The site on this target sets a mixed chemical problem. Greasy side chains (leucine, isoleucine, phenylalanine) sit beside exposed backbone on a strand and its neighboring loops, with a few charged and polar groups at the rim. A binder has to cover the greasy parts and also satisfy the backbone.

The target is a leucine-rich repeat domain-containing protein from the marine alga Emiliania huxleyi, and the binder is a nanobody. The structures and verdicts here all come from a prediction model's reading of the interface; none was measured in a lab.

Target sequence: MERWEGGEEEEEEGEEEGEEEEGPAYPIDEGGHALVPNGVIALEGGAFYECSTLTSITLPDSLTAIGDEAFNGCDYLTAVTLPDSLASISERAFGGCSALTSLTLPDSLTSGGGCRL
Starting nanobody: QVQLVESGGGLVQPGGSLRLSCAASGFTISNYYIGWFRQDPGKEREFVAALFDLLGLYAYADSVKGRFTISRDNAKNTLYLQMNNPKPEDTAVYYCARGSPGTFSRDTDSVDYWGQGTQVTVSS

Here is the predicted structure of the unmutated complex.
């Protein structure tokens, strides 16, 4: 319940409503790497939408879903290791990943031959 | 039995266009990474273009970007390569290729089935 009514010229961290929080859902470090924390069960839609600084990512073993366009437009993303727990990948999750040279889906998505989404 | 049958190759003039087809049988193309490689005599096969449509992956070699378009018709289980504005350096045998289940790679190492190839010759 702490509000900075500005007892004066104090800097206030107001809530930013409607302001675009368009950065990646998780921080990208100076080397272009992002770490999705343990315990995250899903990447929301657009989690790294058009994140042109992303070159690599660590996904947690808890992750079961990758949302729509989660890596759409990650032009410099070169590889992703998908965790064995992954049960779904949504439409266009890797759209525009033009630098991606390889990707391997876990067996849970390929059992019975081919990719099953 | 898995089969990939290419067609549509032939002679084309620079500035023209040509459409290659790859009819697939024995599997559903939407479930795989599938694409095109090409080969000059005596050289290794070179990646041209591929798609894994369920994942939104569309990839092109730098040498063909903006000129070639990969596509598919799932109802016909057929992959296409539209070759616009071909150049003499595009002359090669073009192969349809399917990747191993759940695998995308621009290298031939992940390819588990190849077509017989179709010759494309771009006159100069």
């Amino acid at each position: 319940m702490e509000r900075w009514e500005g007892g004066e010229e104090e800097e206030e961290e107001g809530e930013e409503e409607g302001e675009e929080e368009e950065g990646p859902a998780y921080p990208i470090d100076e080397g272009g790497h992002a770490l999705v924390p343990n315990g995250v069960i899903a990447l929301e839609g657009g989690a790294f939408y058009e994140c042109s600084t992303l070159t690599s990512i660590t996904l947690p073993d808890s992750l079961t879903a990758i949302g729509d366009e989660a890596f759409n437009g990650c032009d410099y993303l070169t590889a992703v290791t998908l965790p064995d727990s992954l049960a779904s990948i949504s439409e266009r999750a890797f759209g525009g990943c033009s630098a991606l040279t390889s990707l391997t889906l876990p067996d849970s998505l390929t059992s019975g031959g081919g990719c099953r989404l | 039995q898995v089969q990939l049958v290419e067609s549509g190759g032939g002679l084309v003039q620079p500035g023209g266009s040509l459409r290659l087809s790859c009819a697939a049988s024995g599997f559903t193309i939407s479930n795989y990474y599938i694409g095109w490689f090409r080969q000059d005599p005596g050289k290794e096969r070179e990646f041209v273009a591929a798609l894994f449509d369920l994942l939104g992956l569309y990839a092109y070699a730098d040498s063909v970007k903006g000129r070639f378009t990969i596509s598919r018709d799932n109802a016909k289980n057929t992959l296409y390569l539209q070759m616009n504005n071909p150049k003499p350096e595009d002359t090669a045998v073009y192969y349809c290729a399917r990747g191993s289940p759940g695998t995308f790679s621009r290298d031939t190492d992940s390819v588990d089935y190849w077509g017989q190839g179709t010759q494309v010759t771009v006159s100069s």

Residues are numbered sequentially along each chain. In the starting model, the nanobody's CDR2 places Phe52, Leu54, Leu55 and Leu57 over the target's greasy patch around Phe94, Leu105 and Leu117. CDR3 runs along the target strand at Ser102 to Thr104, and CDR1 touches the loop at Gly114 and Cys115.

## Pro101Gly in CDR3

Problem: Pro101 sits at the edge of the interface, only lightly touching the target's Thr110 and Gly114. Is the Pro101Gly variant predicted to be a stronger or weaker binder than the best design so far, here the start?

Solution: Weaker, by prediction. The model no longer settles on a dependable placement for Gly101, so there are no new contacts to read. A likely factor is that glycine has no side chain to offer and makes the loop more flexible. The best design is unchanged.

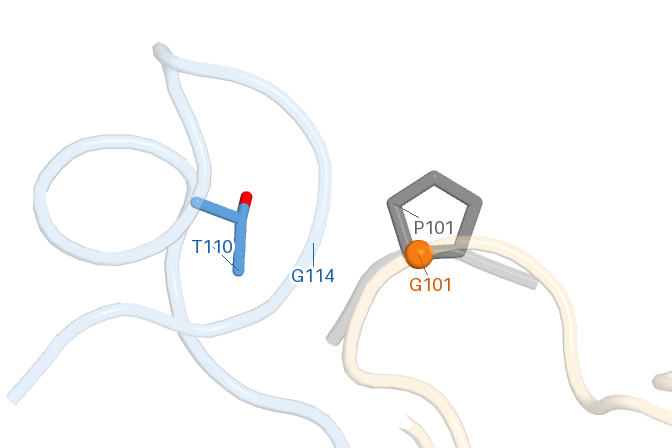
Close-up of Pro101Gly, with the target's Thr110 and Gly114. Each close-up shows one of several predicted models, with close polar atoms joined by dashes; the text follows the consensus of the predictions, so the two can differ.

## Leu57Ile in CDR2

Problem: Leu57 lies against the target's Phe94 and Leu100. What is Leu57Ile expected to do to binding?

Solution: Nothing notable; predicted binding holds steady, and the change is not kept. Ile57 still meets Phe94 but loses Leu100, while the backbones of Leu54 and Leu55 gain hydrogen bonds with Arg92 and Gly95. The two side chains match in size and greasiness, which probably explains the small effect.

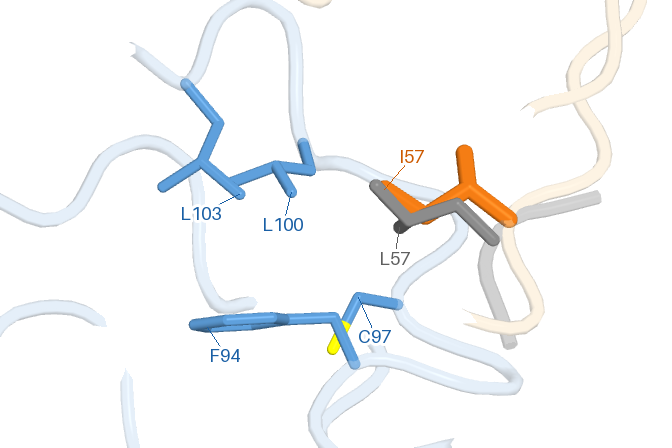
Close-up of Leu57Ile, with the target's Phe94, Cys97, Leu100 and Leu103.

## Gly102Tyr in CDR3

Problem: Gly102 has no side chain, but its backbone hydrogen-bonds with the backbone of the target's Leu105. Were the binder to carry Gly102Tyr, how would it fare against the target relative to the best design so far?

Solution: Likely worse. No trustworthy position emerges for Tyr102, so the fate of the backbone bond is unknown. The likely trouble is bulk: a large ring has to fit where there was no side chain at all. The change is dropped.

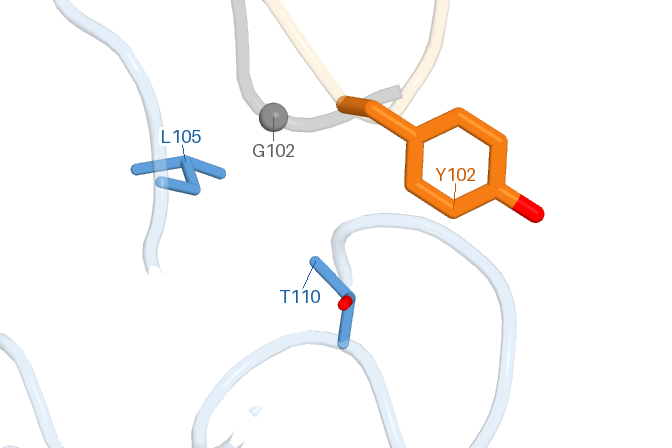
Close-up of Gly102Tyr, with the target's Leu105 and Thr110.

## Phe104Ser in CDR3

Problem: Phe104 rests on the target's Leu100, Thr101, Ser102 and Leu103, and its backbone pairs with that of Leu103. True or false: the Phe104Ser variant is predicted to outperform the best design so far.

Solution: False; it is predicted to underperform. The model is unsure where Ser104 goes, so its contacts cannot be listed. Serine is small and polar, and presumably cannot replace the greasy surface of phenylalanine. The best design keeps Phe104.

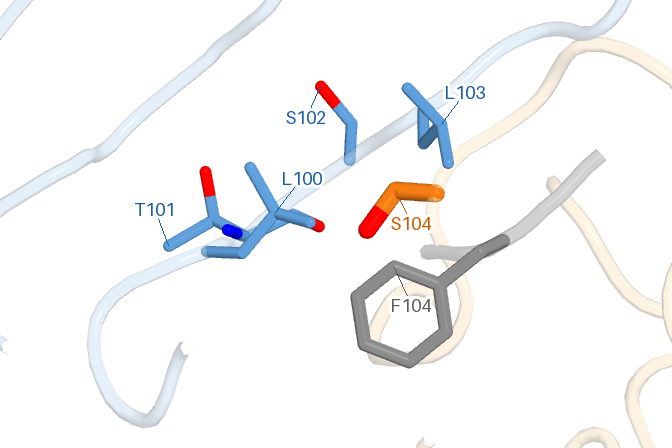
Close-up of Phe104Ser, laid onto the earlier design's pose, with the target's Leu100, Thr101, Ser102 and Leu103.

## Leu55Lys in CDR2

Problem: Leu55 is buried among the target's Ile89, Phe94, Leu105 and Leu117, and its backbone bonds to Ala93 and Phe94. Assess whether Leu55Lys damages predicted binding.

Solution: It does; predicted binding suffers badly, a large drop. Lys55 has no reliable placement in the model. The probable reason is charge: lysine carries a positive one, which is costly to bury among greasy side chains. Leu55 stays.

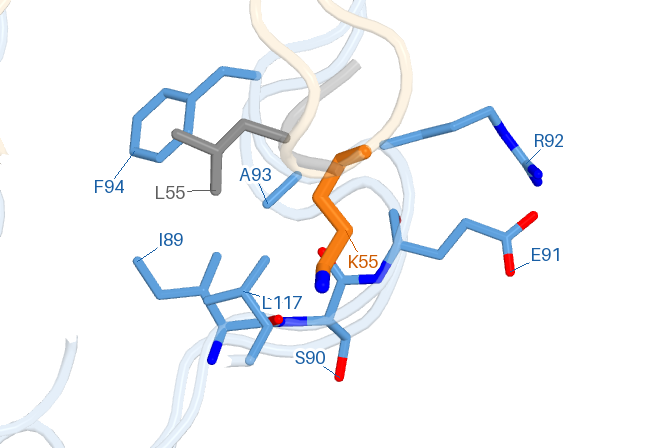
Close-up of Leu55Lys, laid onto the earlier design's pose, with the target's Ile89, Ser90, Glu91, Arg92, Ala93, Phe94 and Leu117.

## Leu55Gly in CDR2

Problem: The same Leu55, with the same greasy neighbors, is now cut back to glycine, which adds no charge. Is the Leu55Gly variant predicted to be a stronger or weaker binder than the best design so far?

Solution: Weaker, by prediction, though the drop is not as large as the one for lysine. Again the model commits to no clear placement. Losing the greasy side chain seems harmful in itself, even without a charge. Leu55 stays.

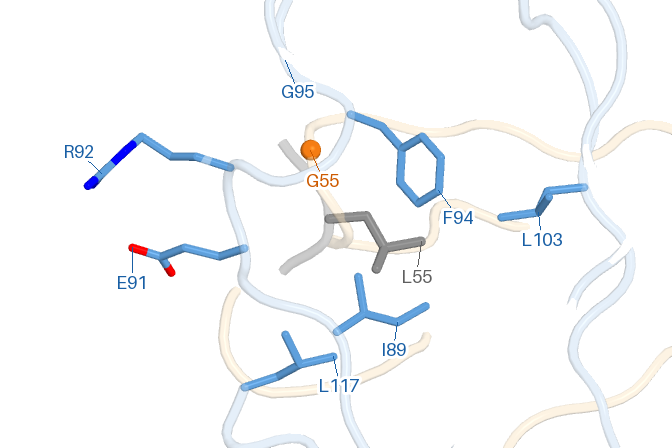
Close-up of Leu55Gly, with the target's Ile89, Glu91, Arg92, Phe94, Gly95, Leu103 and Leu117.

## Tyr33Phe in CDR1

Problem: Tyr33 makes no steady contact with the target. The change removes only its hydroxyl group. What is Tyr33Phe expected to do to binding?

Solution: It strengthens predicted binding, and Tyr33Phe is carried forward. Phe33 now lies against the target's Leu103, a contact that Phe104 gives up. The backbones of Leu54 and Leu55 also gain bonds with Arg92 and Gly95. Plausibly, a ring without its polar hydroxyl is better suited to a leucine.

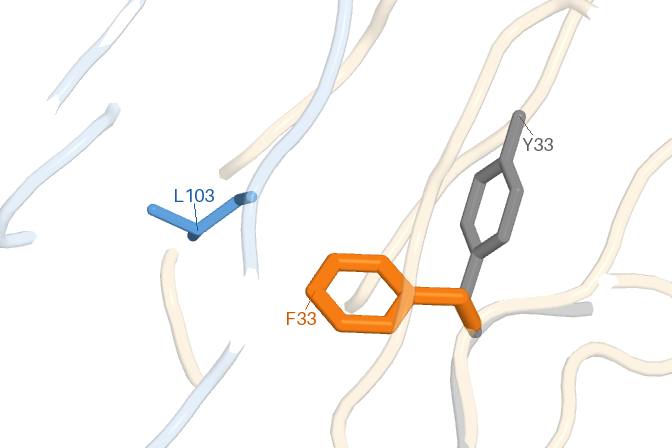
Close-up of Tyr33Phe, with the target's Leu103.

## Arg106Lys in CDR3

Problem: The side chain of Arg106 hydrogen-bonds to the target's backbone at Ser98 and Leu100. Its own backbone bonds with Thr101, which it also touches. Were the binder to carry Arg106Lys, how would it fare relative to the best design so far?

Solution: Likely worse. Lys106 keeps its backbone bond and its contact with Thr101, but the side-chain bonds to Ser98 and Leu100 are gone. Leu55 also loses Phe94. Both residues are positively charged, so charge alone does not seem to be enough; arginine's larger hydrogen-bonding group probably matters. Arg106 stays.

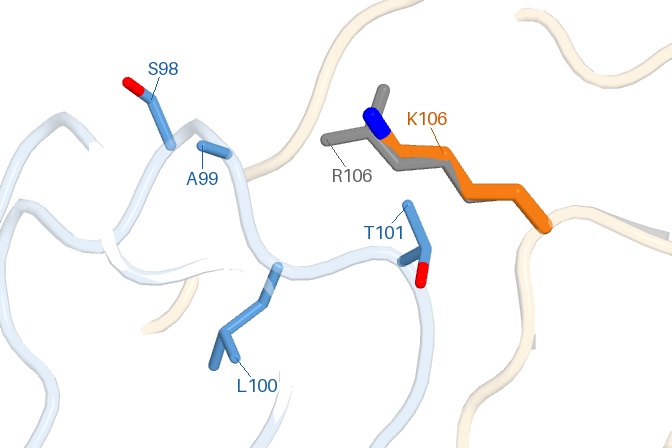
Close-up of Arg106Lys, with the target's Ser98, Ala99, Leu100 and Thr101.

## Leu54Phe in CDR2

Problem: Leu54 lies against the target's Leu117, and its backbone bonds with Arg92. True or false: the Leu54Phe variant is predicted to outperform the best design so far.

Solution: True, and by a large margin. Phe54 keeps Leu117 and the backbone bond, and adds Ser90 and Glu91. Leu57 loses its hold on Leu100, evidently a tolerable cost. The larger aromatic side chain likely covers more of the target. Leu54Phe joins Tyr33Phe in the best design.

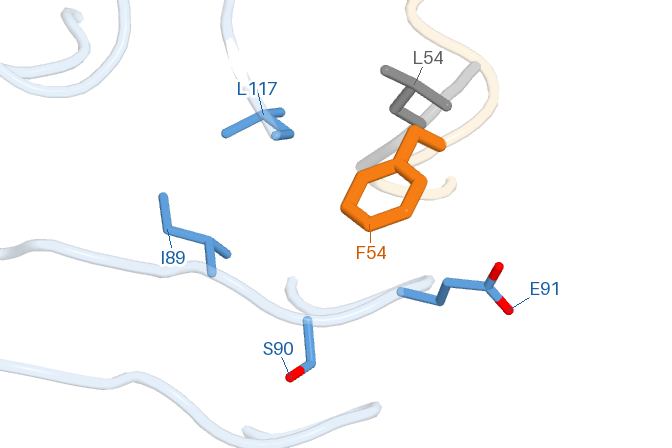
Close-up of Leu54Phe, with the target's Ile89, Ser90, Glu91 and Leu117.

## Leu57Ile in CDR2, with Phe33 and Phe54 present

Problem: This change was tried earlier on the starting design. Now Leu57 only grazes the target's Phe94, Cys97 and Leu100. Assess whether Leu57Ile damages predicted binding.

Solution: It doesn't; predicted binding improves, and Leu57Ile is carried forward. Ile57 sits firmly against both Phe94 and Leu100. Size and greasiness are unchanged, so the side chain's different shape may suit the altered surroundings. The same change made no notable difference before, so its value appears to depend on context.

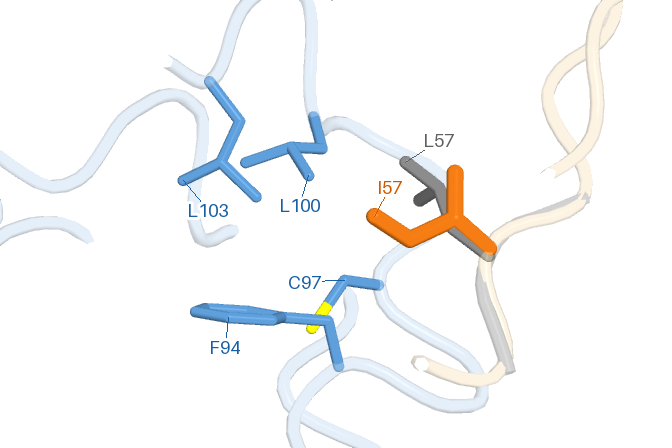
Close-up of Leu57Ile, with the target's Phe94, Cys97, Leu100 and Leu103.

## Pro101Ala in CDR3

Problem: Pro101 still makes only light contact with the target's Thr110 and Gly114. Is the Pro101Ala variant predicted to be a stronger or weaker binder than the best design so far?

Solution: Neither; the two are predicted to be about on par. Ala101 settles against Gly114. Since glycine did worse here, on an earlier design, a small side chain may be all this position needs. Pro101 is retained.

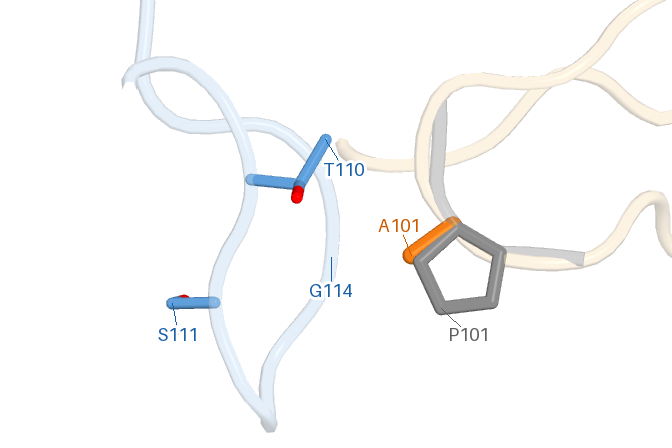
Close-up of Pro101Ala, with the target's Thr110, Ser111 and Gly114.

## Thr103Ser in CDR3

Problem: Thr103 brushes the target's Leu103 and Thr104. What is Thr103Ser expected to do to binding?

Solution: Nothing notable; predicted binding holds steady. Ser103 brushes the same residues just as lightly. Serine keeps the hydroxyl and loses only a methyl group, which seems to count for little here. Thr103 is retained.

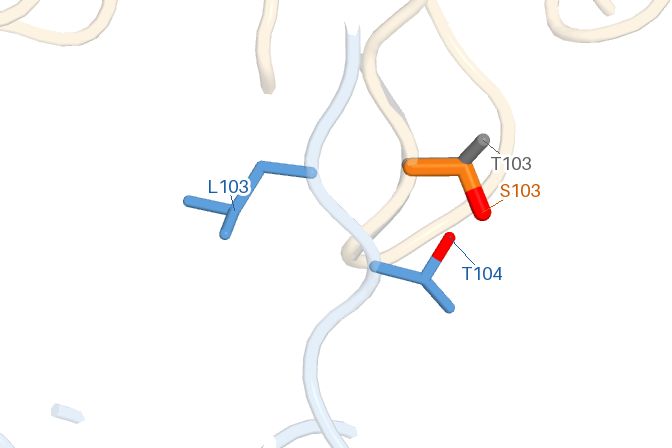
Close-up of Thr103Ser, with the target's Leu103 and Thr104.

## Tyr32Gln in CDR1

Problem: Tyr32 lies on the target's Gly113 and Gly114, and its side chain hydrogen-bonds to the backbone of Gly113. Were the binder to carry Tyr32Gln, how would it fare relative to the best design so far?

Solution: Likely worse. Gln32 makes only glancing contact with Gly113, Gly114 and Cys115, and the bond to Gly113 is lost. Asn31 also loses its backbone bond with Cys115, though Phe33 regains Leu103. Glutamine is polar but lacks the broad aromatic ring, which probably matters over these glycines. Tyr32 stays.

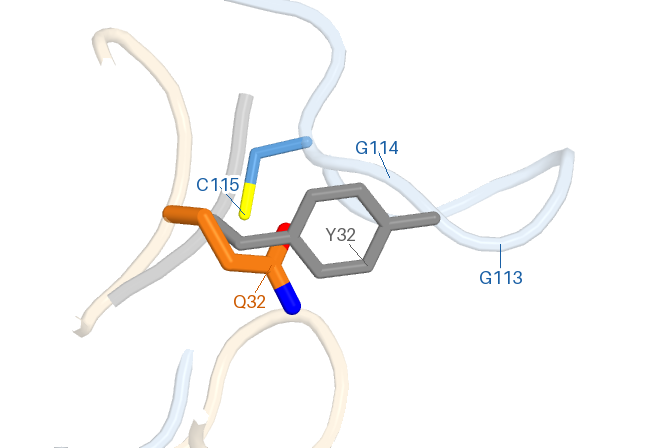
Close-up of Tyr32Gln, with the target's Gly113, Gly114 and Cys115.

## Ser105Gly in CDR3

Problem: Ser105 lightly touches the target's Thr101 and Ser102. True or false: the Ser105Gly variant is predicted to outperform the best design so far.

Solution: False; the two are predicted to tie. Gly105 keeps the same light touch, and Phe104 gains Leu103. The serine side chain apparently contributes little. Ser105 is retained.

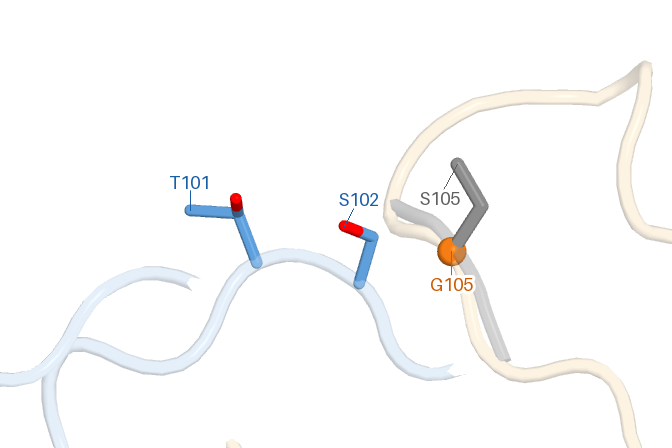
Close-up of Ser105Gly, with the target's Thr101 and Ser102.

## Phe54Asn in CDR2

Problem: Phe54 covers the target's Ser90, Glu91 and Leu117, while its backbone bonds with Arg92. Assess whether Phe54Asn damages predicted binding.

Solution: It does; predicted binding suffers badly. Asn54 keeps the backbone bond but loses every side-chain contact. That suggests the backbone bond cannot carry this position alone, and that small, polar asparagine is a poor stand-in for a large aromatic ring. Phe54 stays.

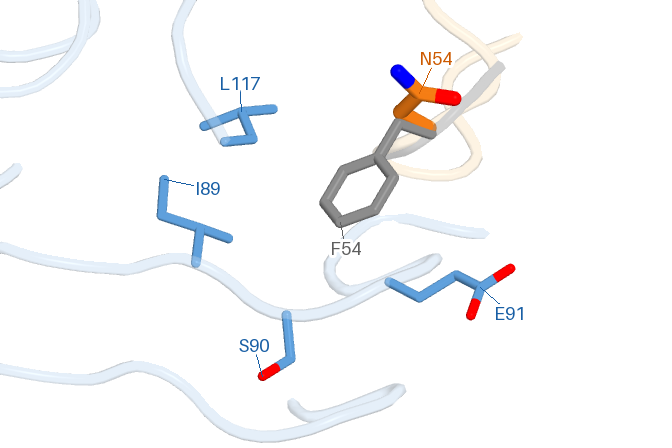
Close-up of Phe54Asn, with the target's Ile89, Ser90, Glu91 and Leu117.

## Ile57Val in CDR2

Problem: Ile57 rests on the target's Phe94 and Leu100. Is the Ile57Val variant predicted to be a stronger or weaker binder than the best design so far?

Solution: Neither; it is predicted to be about on par. Val57 keeps Leu100 but loses Phe94, as might be expected of a slightly smaller side chain. Both are greasy and branched, which may be why the loss costs so little. Ile57 is retained.

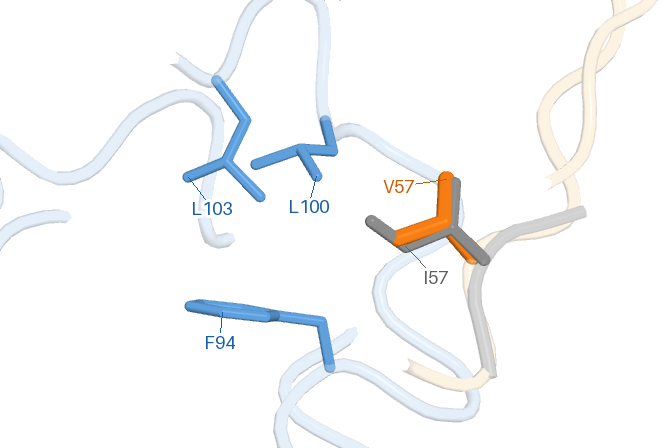
Close-up of Ile57Val, with the target's Phe94, Leu100 and Leu103.

## The design that results

The overall best is the starting nanobody with Tyr33Phe/Leu54Phe/Leu57Ile, predicted to bind far better than the start.

Final nanobody: QVQLVESGGGLVQPGGSLRLSCAASGFTISNYFIGWFRQDPGKEREFVAALFDFLGIYAYADSVKGRFTISRDNAKNTLYLQMNNPKPEDTAVYYCARGSPGTFSRDTDSVDYWGQGTQVTVSS

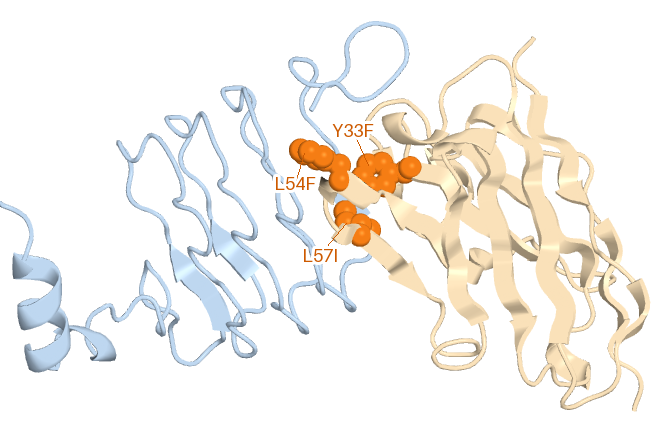
The whole final complex, target in pale blue and binder in pale orange, with the changed side chains as orange spheres.

## What this target wants from a binder

The predictions favor a greasy CDR2. Position 54 wants a large aromatic side chain over the target's Ser90, Glu91 and Leu117; leucine ranks lower and asparagine far lower. Position 55 wants leucine, and neither a charge nor a bare glycine replaces it. Position 57 accepts leucine, isoleucine or valine, with the preference depending on its neighbors.

In CDR1, the predictions favor tyrosine at 32, against the glycine loop, and phenylalanine at 33, near Leu103. In CDR3, they favor glycine at 102, phenylalanine at 104, and arginine at 106 for its side-chain bonds to the target's backbone. Positions 103 and 105 tolerate trimming, and 101 accepts proline or alanine but not, it seems, glycine.

Best avoided are a charge in the greasy pocket, small polar residues in place of the aromatic ones, and bulk at 102. Where the model gave no clear placement, the reasons remain guesses, and whether any of these designs really binds is still unknown.